# Minibinder design against a Sphingomonas SRPBCC protein

The target was an SRPBCC family protein from Sphingomonas.

Target sequence: MTSSSITYARVTAEFDRPIETVWARIACFGGLEDWADGVSACSVEGKGVGAIRTVVRNGNSVRERLETIDPVKHVLRYQILPPHSLPAQAVHGNVILRSLGAGRTEILWRSDATDFTVPPEVIGARIEAFYAASIEGLRRVLESNFPSPFGRGRGPIA

Starting binder sequence: MTEEQFKNLEEEIEDTRRFLAGLPPDPNRKPPAHMLASMTREEKEEELKVALRLREEYLKENQ

Computed backbone of the complex, before any changes:
Amino acid sequence: MTSSSITYARVTAEFDRPIETVWARIACFGGLEDWADGVSACSVEGKGVGAIRTVVRNGNSVRERLETIDPVKHVLRYQILPPHSLPAQAVHGNVILRSLGAGRTEILWRSDATDFTVPPEVIGARIEAFYAASIEGLRRVLESNFPSPFGRGRGPIA
Amino acid sequence: MTEEQFKNLEEEIEDTRRFLAGLPPDPNRKPPAHMLASMTREEKEEELKVALRLREEYLKENQ
């Protein structure tokens, strides 16, 4: 086998939102401060493949380069650029959306990397917890963007 | 895990313990990777627990 990548974190979840609604938040590559766990700032330089986001989380920054964005398959892949604290090389994140029909969407968020200097298990649970918490933040933002202005149970008004 | 991974794991454990205790980094090592980390204290503590468990498993297998 040639270079081998190890998946070291993987989270799936569902939204009660159409896939394009969820994808809009993912595809902009920025805006993580609105929903991702512990992120206080996110700026983006460039557009499309090659764009770099600078993500400030818990007082530390990391740069991430967009490597794949496929609006038909709803796949986004990014590389976490050195310097970073992860004990591996070629560190990547992946977000894959799938429509479940009936206005529902599945998200798969997973990480892969090569050349781990410690066993991948050292970081796996932590990264999965970050993904899960961030997905809940995304759910909250999506729900806030579509509230009823008049509350639940409001009858029809002509 | 490999012997090289075990050596690296022990270094990470020590670096994390020093950070959590408020101690300066080991002066005989290059800046530890965790100084660049975007991790909360709780995340560092959880990562340390995993690292310690893996170290214990390795030591038992190589006794």
């Amino acid at each position: 086998m040639t270079s081998s990548s190890i998946t070291y974190a993987r989270v799936t979840a569902e939204f009660d939102r159409p896939i394009e609604t969820v994808w809009a938040r993912i595809a902009c590559f920025g805006g993580l401060e609105d929903w991702a766990d512990g992120v206080s700032a996110c700026s983006v330089e460039g557009k499309g493949v090659g764009a770099i986001r600078t993500v400030v989380r818990n007082g530390n920054s990391v740069r991430e380069r967009l490597e794949t964005i496929d609006p038909v398959k709803h796949v986004l892949r990014y590389q976490i650029l050195p310097p970073h604290s992860l004990p591996a090389q070629a560190v990547h994140g992946n977000v894959i959306l799938r429509s479940l029909g009936a206005g529902r969407t599945e998200i798969l968020w997973r990480s892969d990397a090569t050349d781990f200097t410690v066993p991948p298990e050292v970081i796996g649970a932590r990264i999965e917890a970050f993904y899960a918490a961030s997905i809940e933040g995304l759910r909250r933002v999506l729900e806030s963007n579509f509230p009823s202005p008049f509350g639940r149970g409001r009858g029809p008004i002509a | 895990m490999t012997e090289e991974q075990f050596k690296n794991l022990e270094e990470e454990i020590e670096d994390t313990r020093r950070f959590l205790a408020g101690l300066p980094p080991d002066p005989n090592r290059k800046p530890p990777a965790h100084m660049l980390a975007s991790m909360t204290r709780e995340e560092k503590e959880e990562e340390l627990k995993v690292a310690l468990r893996l170290r214990e498993e390795y030591l038992k297998e190589n006794q």

All structures and binding outcomes described here were computed, not measured in experiments.

Step 1. The binder received glutamate in place of Arg17 in helix 1 and aspartate in place of Glu47 in helix 2. It ranked about level with the starting design, which remained the current lead. Position 17 had no lasting contact with the target in either form. Asp47 kept the salt bridge to target Arg126 and the packing on Val122, and also lay against Ile123 and Arg126, suggesting that a shorter acid could serve here.

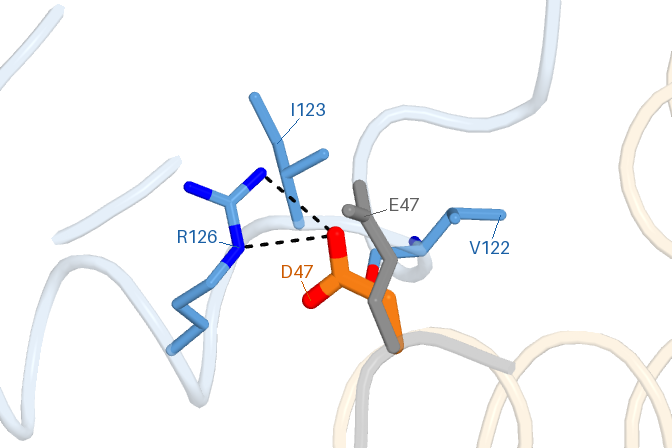
Aspartate (orange) in place of binder Glu47 (gray), with target Val122, Ile123 and Arg126 (blue). These views use one predicted model apiece and draw its polar contacts as dashes; some don't hold up in repeat predictions, and the text doesn't count them.

Step 2. With tryptophan in place of Gln5 in helix 1 and aspartate in place of Glu43 in helix 2, computed binding went down sharply. Trp5 preserved glutamine's contacts with target Phe116, Thr117 and Val118 and added Pro119 and Pro120. Asp43 still touched target Arg126 but lost the salt bridge to Arg57. The shorter acid may have lacked the reach, although the two replacements were not tested separately.

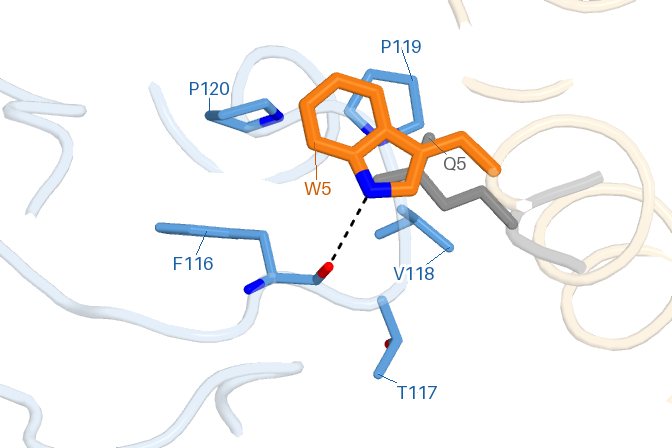
Tryptophan in place of binder Gln5, with target residues Phe116 through Pro120.

Step 3. Phenylalanine in place of Glu12 in helix 1 and valine in place of Ser38 in the loop gave a design that ranked higher and became the current lead. Phe12 rested on target Val122, which glutamate had only grazed. Val38 kept a backbone hydrogen bond to target Arg57 and extended its packing from Arg57 and Asn60 to Ser61 and Val62. The bond to target Asn58 passed to binder Met39, while binder Gln5 lost its firm contacts. Both replacements brought nonpolar side chains against target valines, so either or both may have helped.

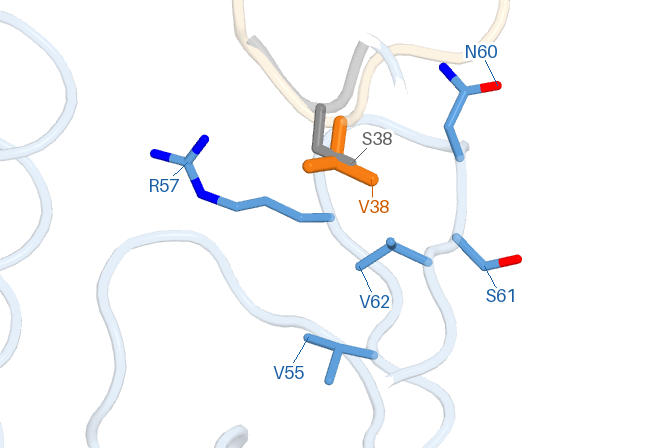
Valine in place of binder Ser38, with target Val55, Arg57, Asn60, Ser61 and Val62.

Step 4. Isoleucine in place of Val38 left computed binding essentially unchanged, and valine was retained. Ile38 made the same backbone hydrogen bond to target Arg57 and covered the same strand residues. Both side chains are nonpolar and beta-branched, and the extra carbon apparently added little.

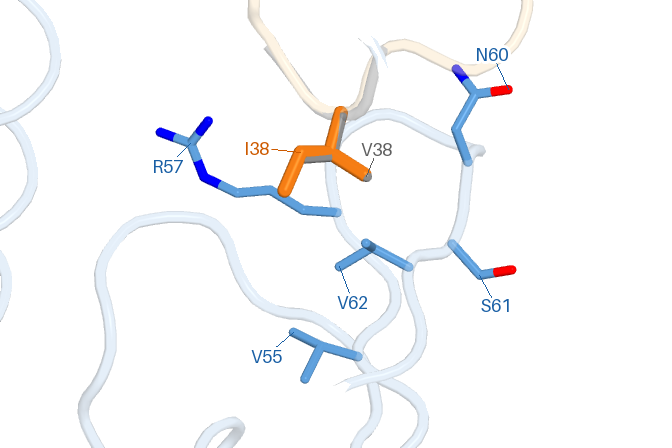
Isoleucine in place of binder Val38, with target Arg57, Asn60, Ser61 and Val62.

Step 5. Phenylalanine in place of Met1 at the N-terminus, with glutamine in place of Asn8 in helix 1, was far inferior to the current lead by the score. Phe1 sat on target Pro119 as methionine had. Gln8 still touched target Thr117 but no longer hydrogen-bonded to its backbone. The longer side chain may have misplaced the amide, though a cost from Phe1 could not be excluded.

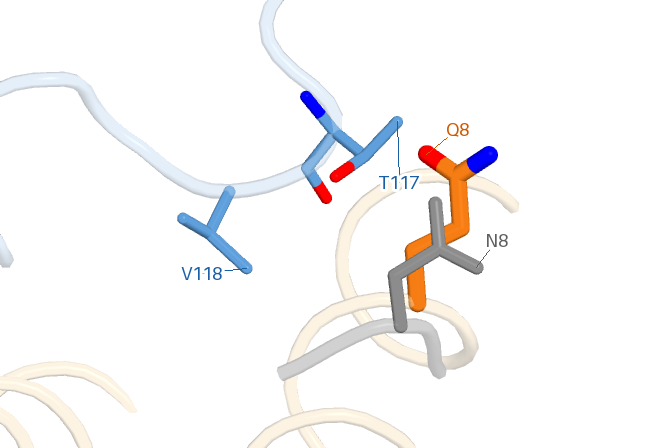
Glutamine in place of binder Asn8, with target Thr117 and Val118.

Step 6. Tyrosine in place of Gln5 and glutamine in place of loop residue Ala33 were together expected to reduce affinity. Tyr5 turned glancing contacts into packing along target residues 116 to 119, with a hydrogen bond to the Phe116 backbone. Gln33 only skimmed target Ser85, where alanine had fitted closely. That loss may have mattered, but the contacts did not clearly explain the decline.

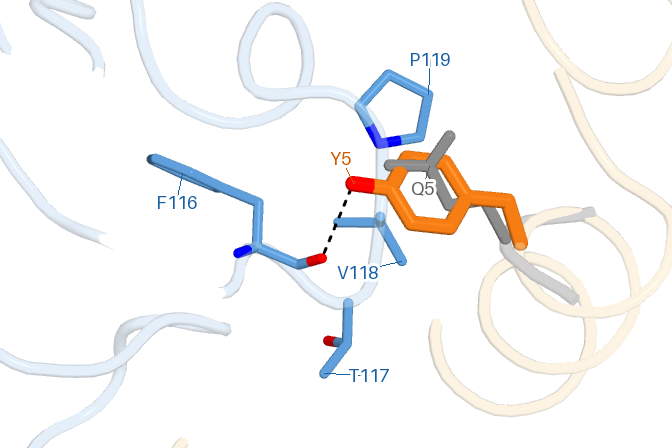
Tyrosine in place of binder Gln5, with target Phe116, Thr117, Val118 and Pro119.

Step 7. Helix 2 received lysine in place of Glu46 and asparagine in place of Ala51, and the design ranked far lower. Glu46 had only brushed target Ala125 and Arg126, and Ala51 had brushed Val122. The variant could not be placed reliably on the target. A positive charge near an arginine and a polar amide near a valine were both plausible liabilities.

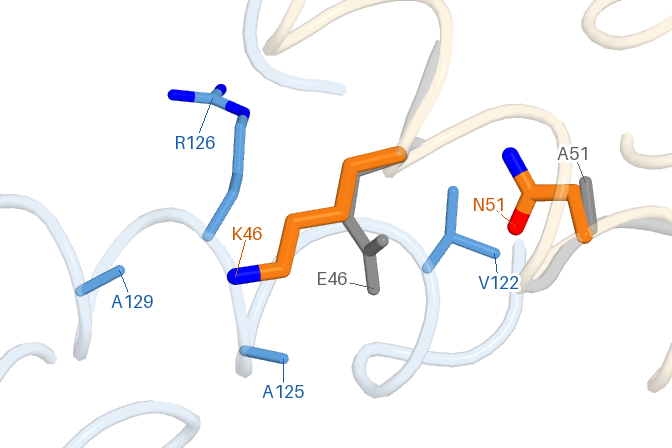
Lysine in place of binder Glu46 and asparagine in place of Ala51, overlaid on the earlier pose, with target Val122, Ala125 and Arg126.

Step 8. Serine in place of Ala33 and valine in place of Leu54 in helix 2 lowered computed binding. Ser33 lost contact with target Ser85, while Val54 reached target Pro119 but no longer Glu121. The binder also shifted, and its Phe12 left target Val122. Both replacements removed packing, so either could have contributed.

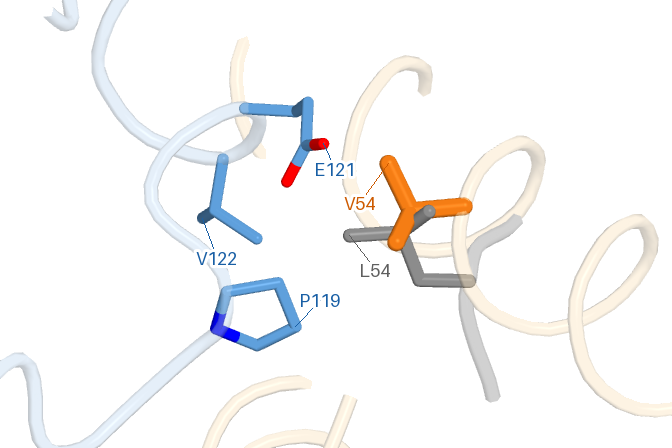
Valine in place of binder Leu54, with target Pro119, Glu121 and Val122.

Step 9. With asparagine in place of Glu43 and aspartate in place of Glu47, the design was expected to be a weaker binder. Asp47 maintained the salt bridge to target Arg126, but neutral Asn43 could not form one with Arg57. The pose moved, and binder Met39 lost its contacts with target Asn58 and Arg126. Since Asp47 had been tolerated in step 1, Asn43 was the likelier cause.

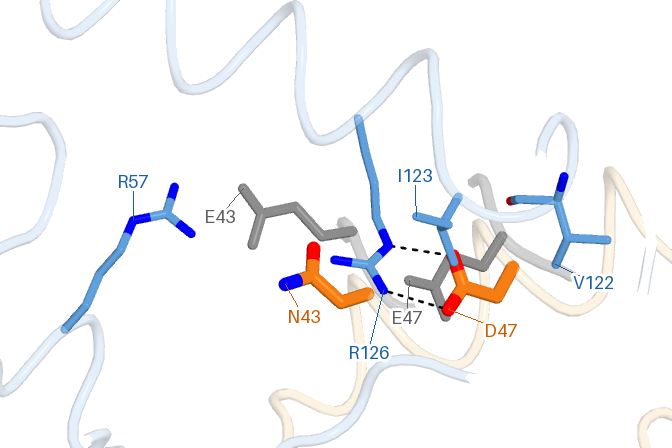
Asparagine in place of binder Glu43 and aspartate in place of Glu47, with target Arg57, Val122, Ile123 and Arg126.

Step 10. Tyrosine in place of Glu47 and lysine in place of Val50, both in helix 2, sent computed binding far down. No trustworthy arrangement of the complex emerged. In the current lead, Glu47 paired with target Arg126 and Val50 lay against target Glu121 and Val122. Removing that charge pair while adding a charge beside a valine probably suited the target helix poorly.

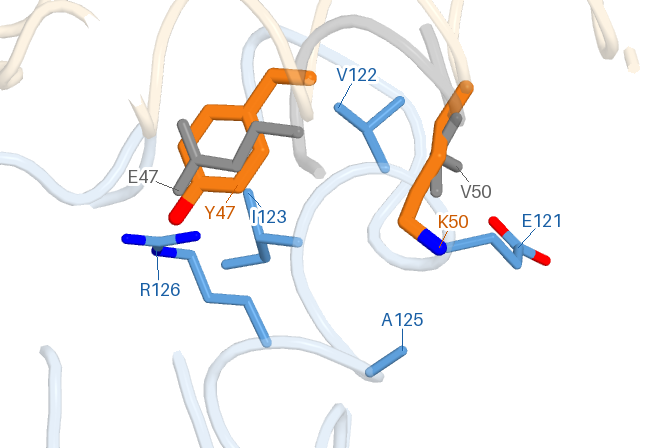
Tyrosine in place of binder Glu47 and lysine in place of Val50, with target Glu121, Val122, Ile123 and Arg126.

Step 11. Arginine in place of Glu43, combined with methionine in place of Leu54, ranked far below the current lead. The pose was too uncertain to show whether Met54 kept leucine's packing on target Pro119 and Glu121. Glu43 had contacted target Arg57 and Arg126, so another arginine there would probably have been repelled.

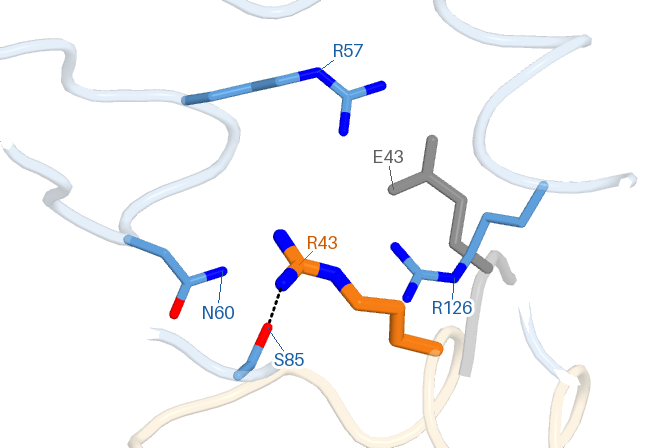
Arginine in place of binder Glu43, with target Arg57, Asn60, Ser85 and Arg126.

Step 12. Phenylalanine in place of Leu9 in helix 1 and serine in place of Ala51 made a design inferior by the score. Leu9 had touched target Val118, and Phe9 reached Pro119 and Val122 as well. Ser51, like alanine, hardly met target Val122. However, binder Asn8 lost its hydrogen bond and packing with target Thr117. The bulky ring may have gained its contacts at its neighbor's expense.

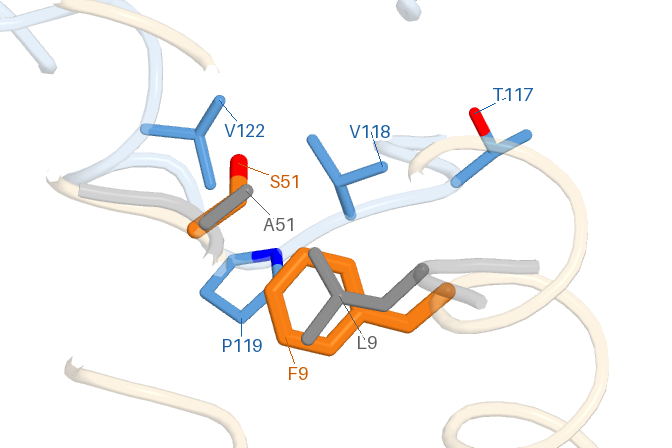
Phenylalanine in place of binder Leu9 and serine in place of Ala51, with target Thr117, Val118, Pro119 and Val122.

Step 13. Tyrosine in place of loop residue His34 and tyrosine in place of Glu47 were expected to reduce affinity greatly. His34 had grazed target Ser85, whereas Tyr34 settled on Pro83 and His84. Tyr47 packed against the target helix but could not form the Arg126 salt bridge. The binder shifted, losing its Met1 and Asn8 contacts. This result and step 10 both suggested a need for an acid at position 47, though neither isolated it.

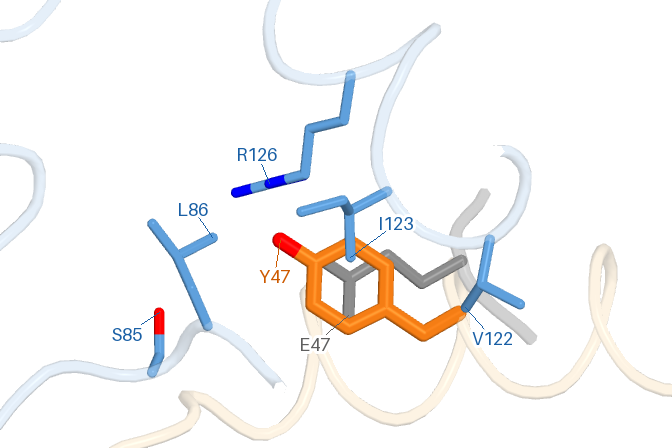
Tyrosine in place of binder Glu47, with target Ser85, Leu86, Val122, Ile123 and Arg126.

Step 14. Glutamine in place of Leu54 ranked lower than the current lead. Like valine in step 8, it kept the contact with target Pro119 and lost the one with Glu121. This single replacement showed that the position mattered by itself, probably because leucine offered both reach and a nonpolar surface.

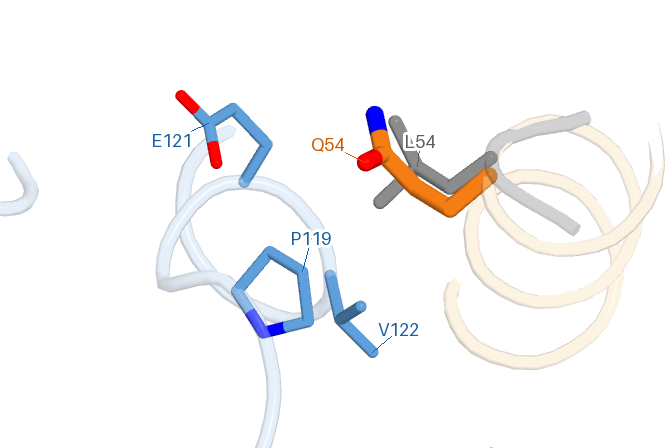
Glutamine in place of binder Leu54, with target Pro119, Glu121 and Val122.

Step 15. With lysine in place of Glu43, computed binding fell steeply. The salt bridge to target Arg57 and the packing on Arg126 disappeared, Lys43 found no stable partner, and the pose changed. Glu43 had sat near the like charge of target Asp37, but the two arginines apparently counted for more than that repulsion.

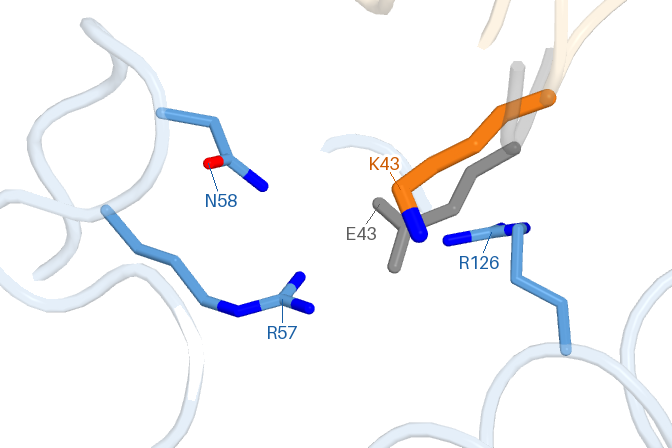
Lysine in place of binder Glu43, with target Arg57, Asn58 and Arg126.

Step 16. Glycine in place of Ala37 in the binder loop was superior by the score, and this design became the current lead. The backbone hydrogen bond to target Asn60 persisted. Binder Val38 took over the bond to target Asn58 from Met39, and binder Glu47 gained packing on target Val122. Glycine permits backbone angles that alanine disfavors, which may have let the loop settle more comfortably.

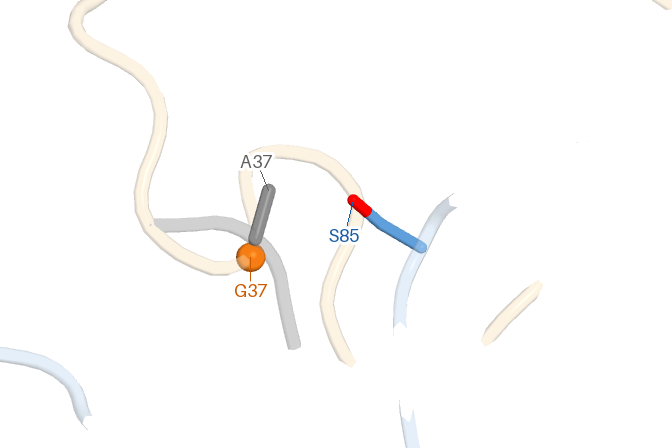
Glycine in place of binder Ala37, with target Ser85.

Step 17. Proline in place of Leu9 was expected to give a much weaker binder. Leucine had rested on target Val118, and the variant had no dependable pose. Proline lacks the backbone amide hydrogen used in helical bonding, so it probably distorted helix 1 as well as removing leucine's contact.

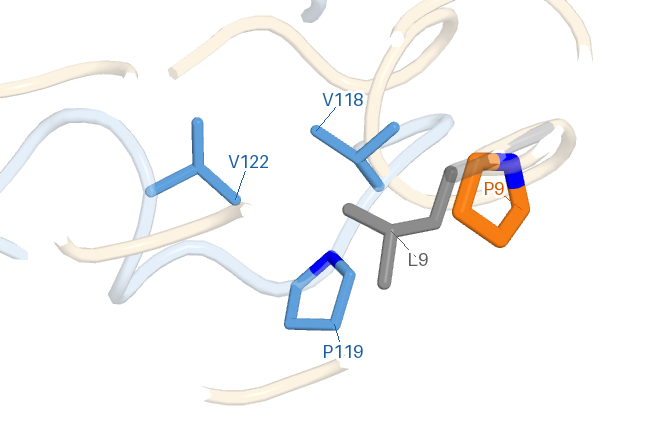
Proline in place of binder Leu9, overlaid on the earlier pose, with target Val118, Pro119 and Val122.

Step 18. Histidine in place of Gly37 brought computed binding down. The backbone bond to target Asn60 survived, but the bond to target Asn58 moved from binder Val38 back to Met39, as with alanine. This supported the idea that position 37 acted through loop shape.

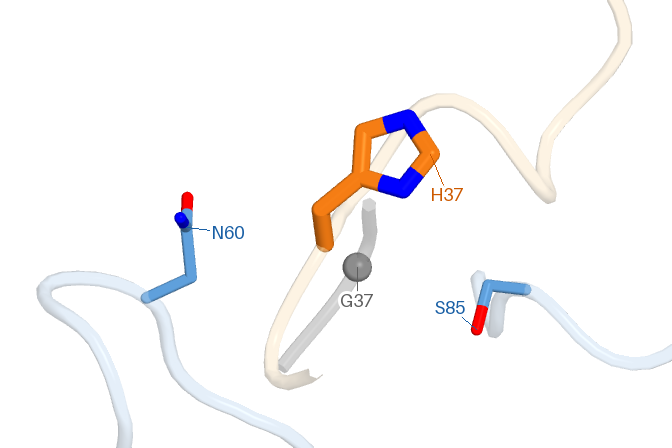
Histidine in place of binder Gly37, with target Asn60 and Ser85.

Step 19. Threonine in place of Leu9 and isoleucine in place of Glu46 ranked lower than the current lead. Ile46 packed against target Ala125 and Arg126, which glutamate had scarcely reached, but the smaller, more polar Thr9 only skimmed target Val118 and Pro119. Losing leucine's packing may have outweighed any gain at position 46.

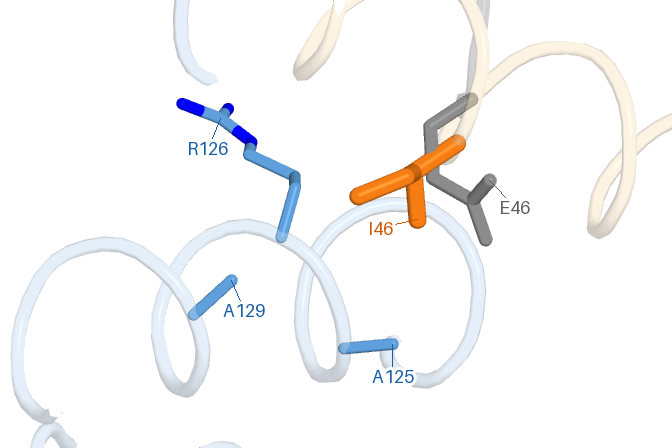
Isoleucine in place of binder Glu46, with target Ala125, Arg126 and Ala129.

The best design overall came from step 16 and carried phenylalanine in place of Glu12, glycine in place of Ala37 and valine in place of Ser38. It ranked far higher than the start, and its interface was predicted with confidence.

Final binder sequence: MTEEQFKNLEEFIEDTRRFLAGLPPDPNRKPPAHMLGVMTREEKEEELKVALRLREEYLKENQ

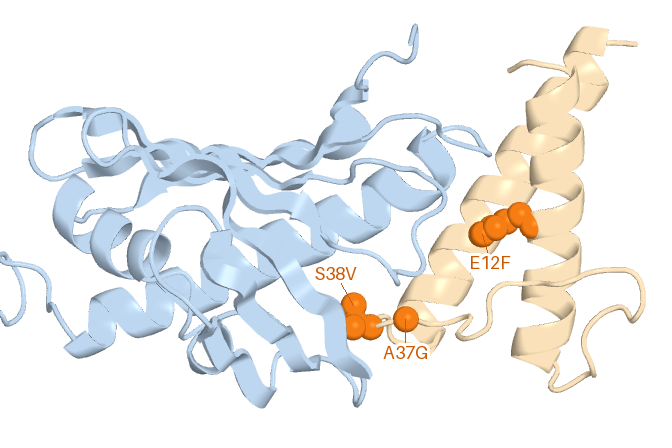
The final complex, with the target pale blue, the binder pale orange and side chains that differ from the start as orange spheres.

Against this target, the predictions favored two acids on binder helix 2: glutamate at 43 for target Arg57, and glutamate or aspartate at 47 for target Arg126. They also favored nonpolar side chains over the target stretch from Val118 to Val122, supplied by binder Met1, Leu9, Phe12, Val50 and Leu54, with binder Asn8 bonding to the backbone of target Thr117. In the binder loop, they favored glycine at 37 and valine or isoleucine at 38, where the backbone hydrogen-bonded to target Arg57, Asn58 and Asn60.

The clearest things to avoid, by these predictions, were a positive charge at binder position 43, proline at 9, glutamine at 54 and histidine at 37. Paired replacements also argued, less directly, against shortening Glu43, lengthening Asn8, replacing Ala33 or putting tyrosine at 47. Extra packing from larger side chains did not raise the ranking in designs that gave up a salt bridge or the bond to target Thr117.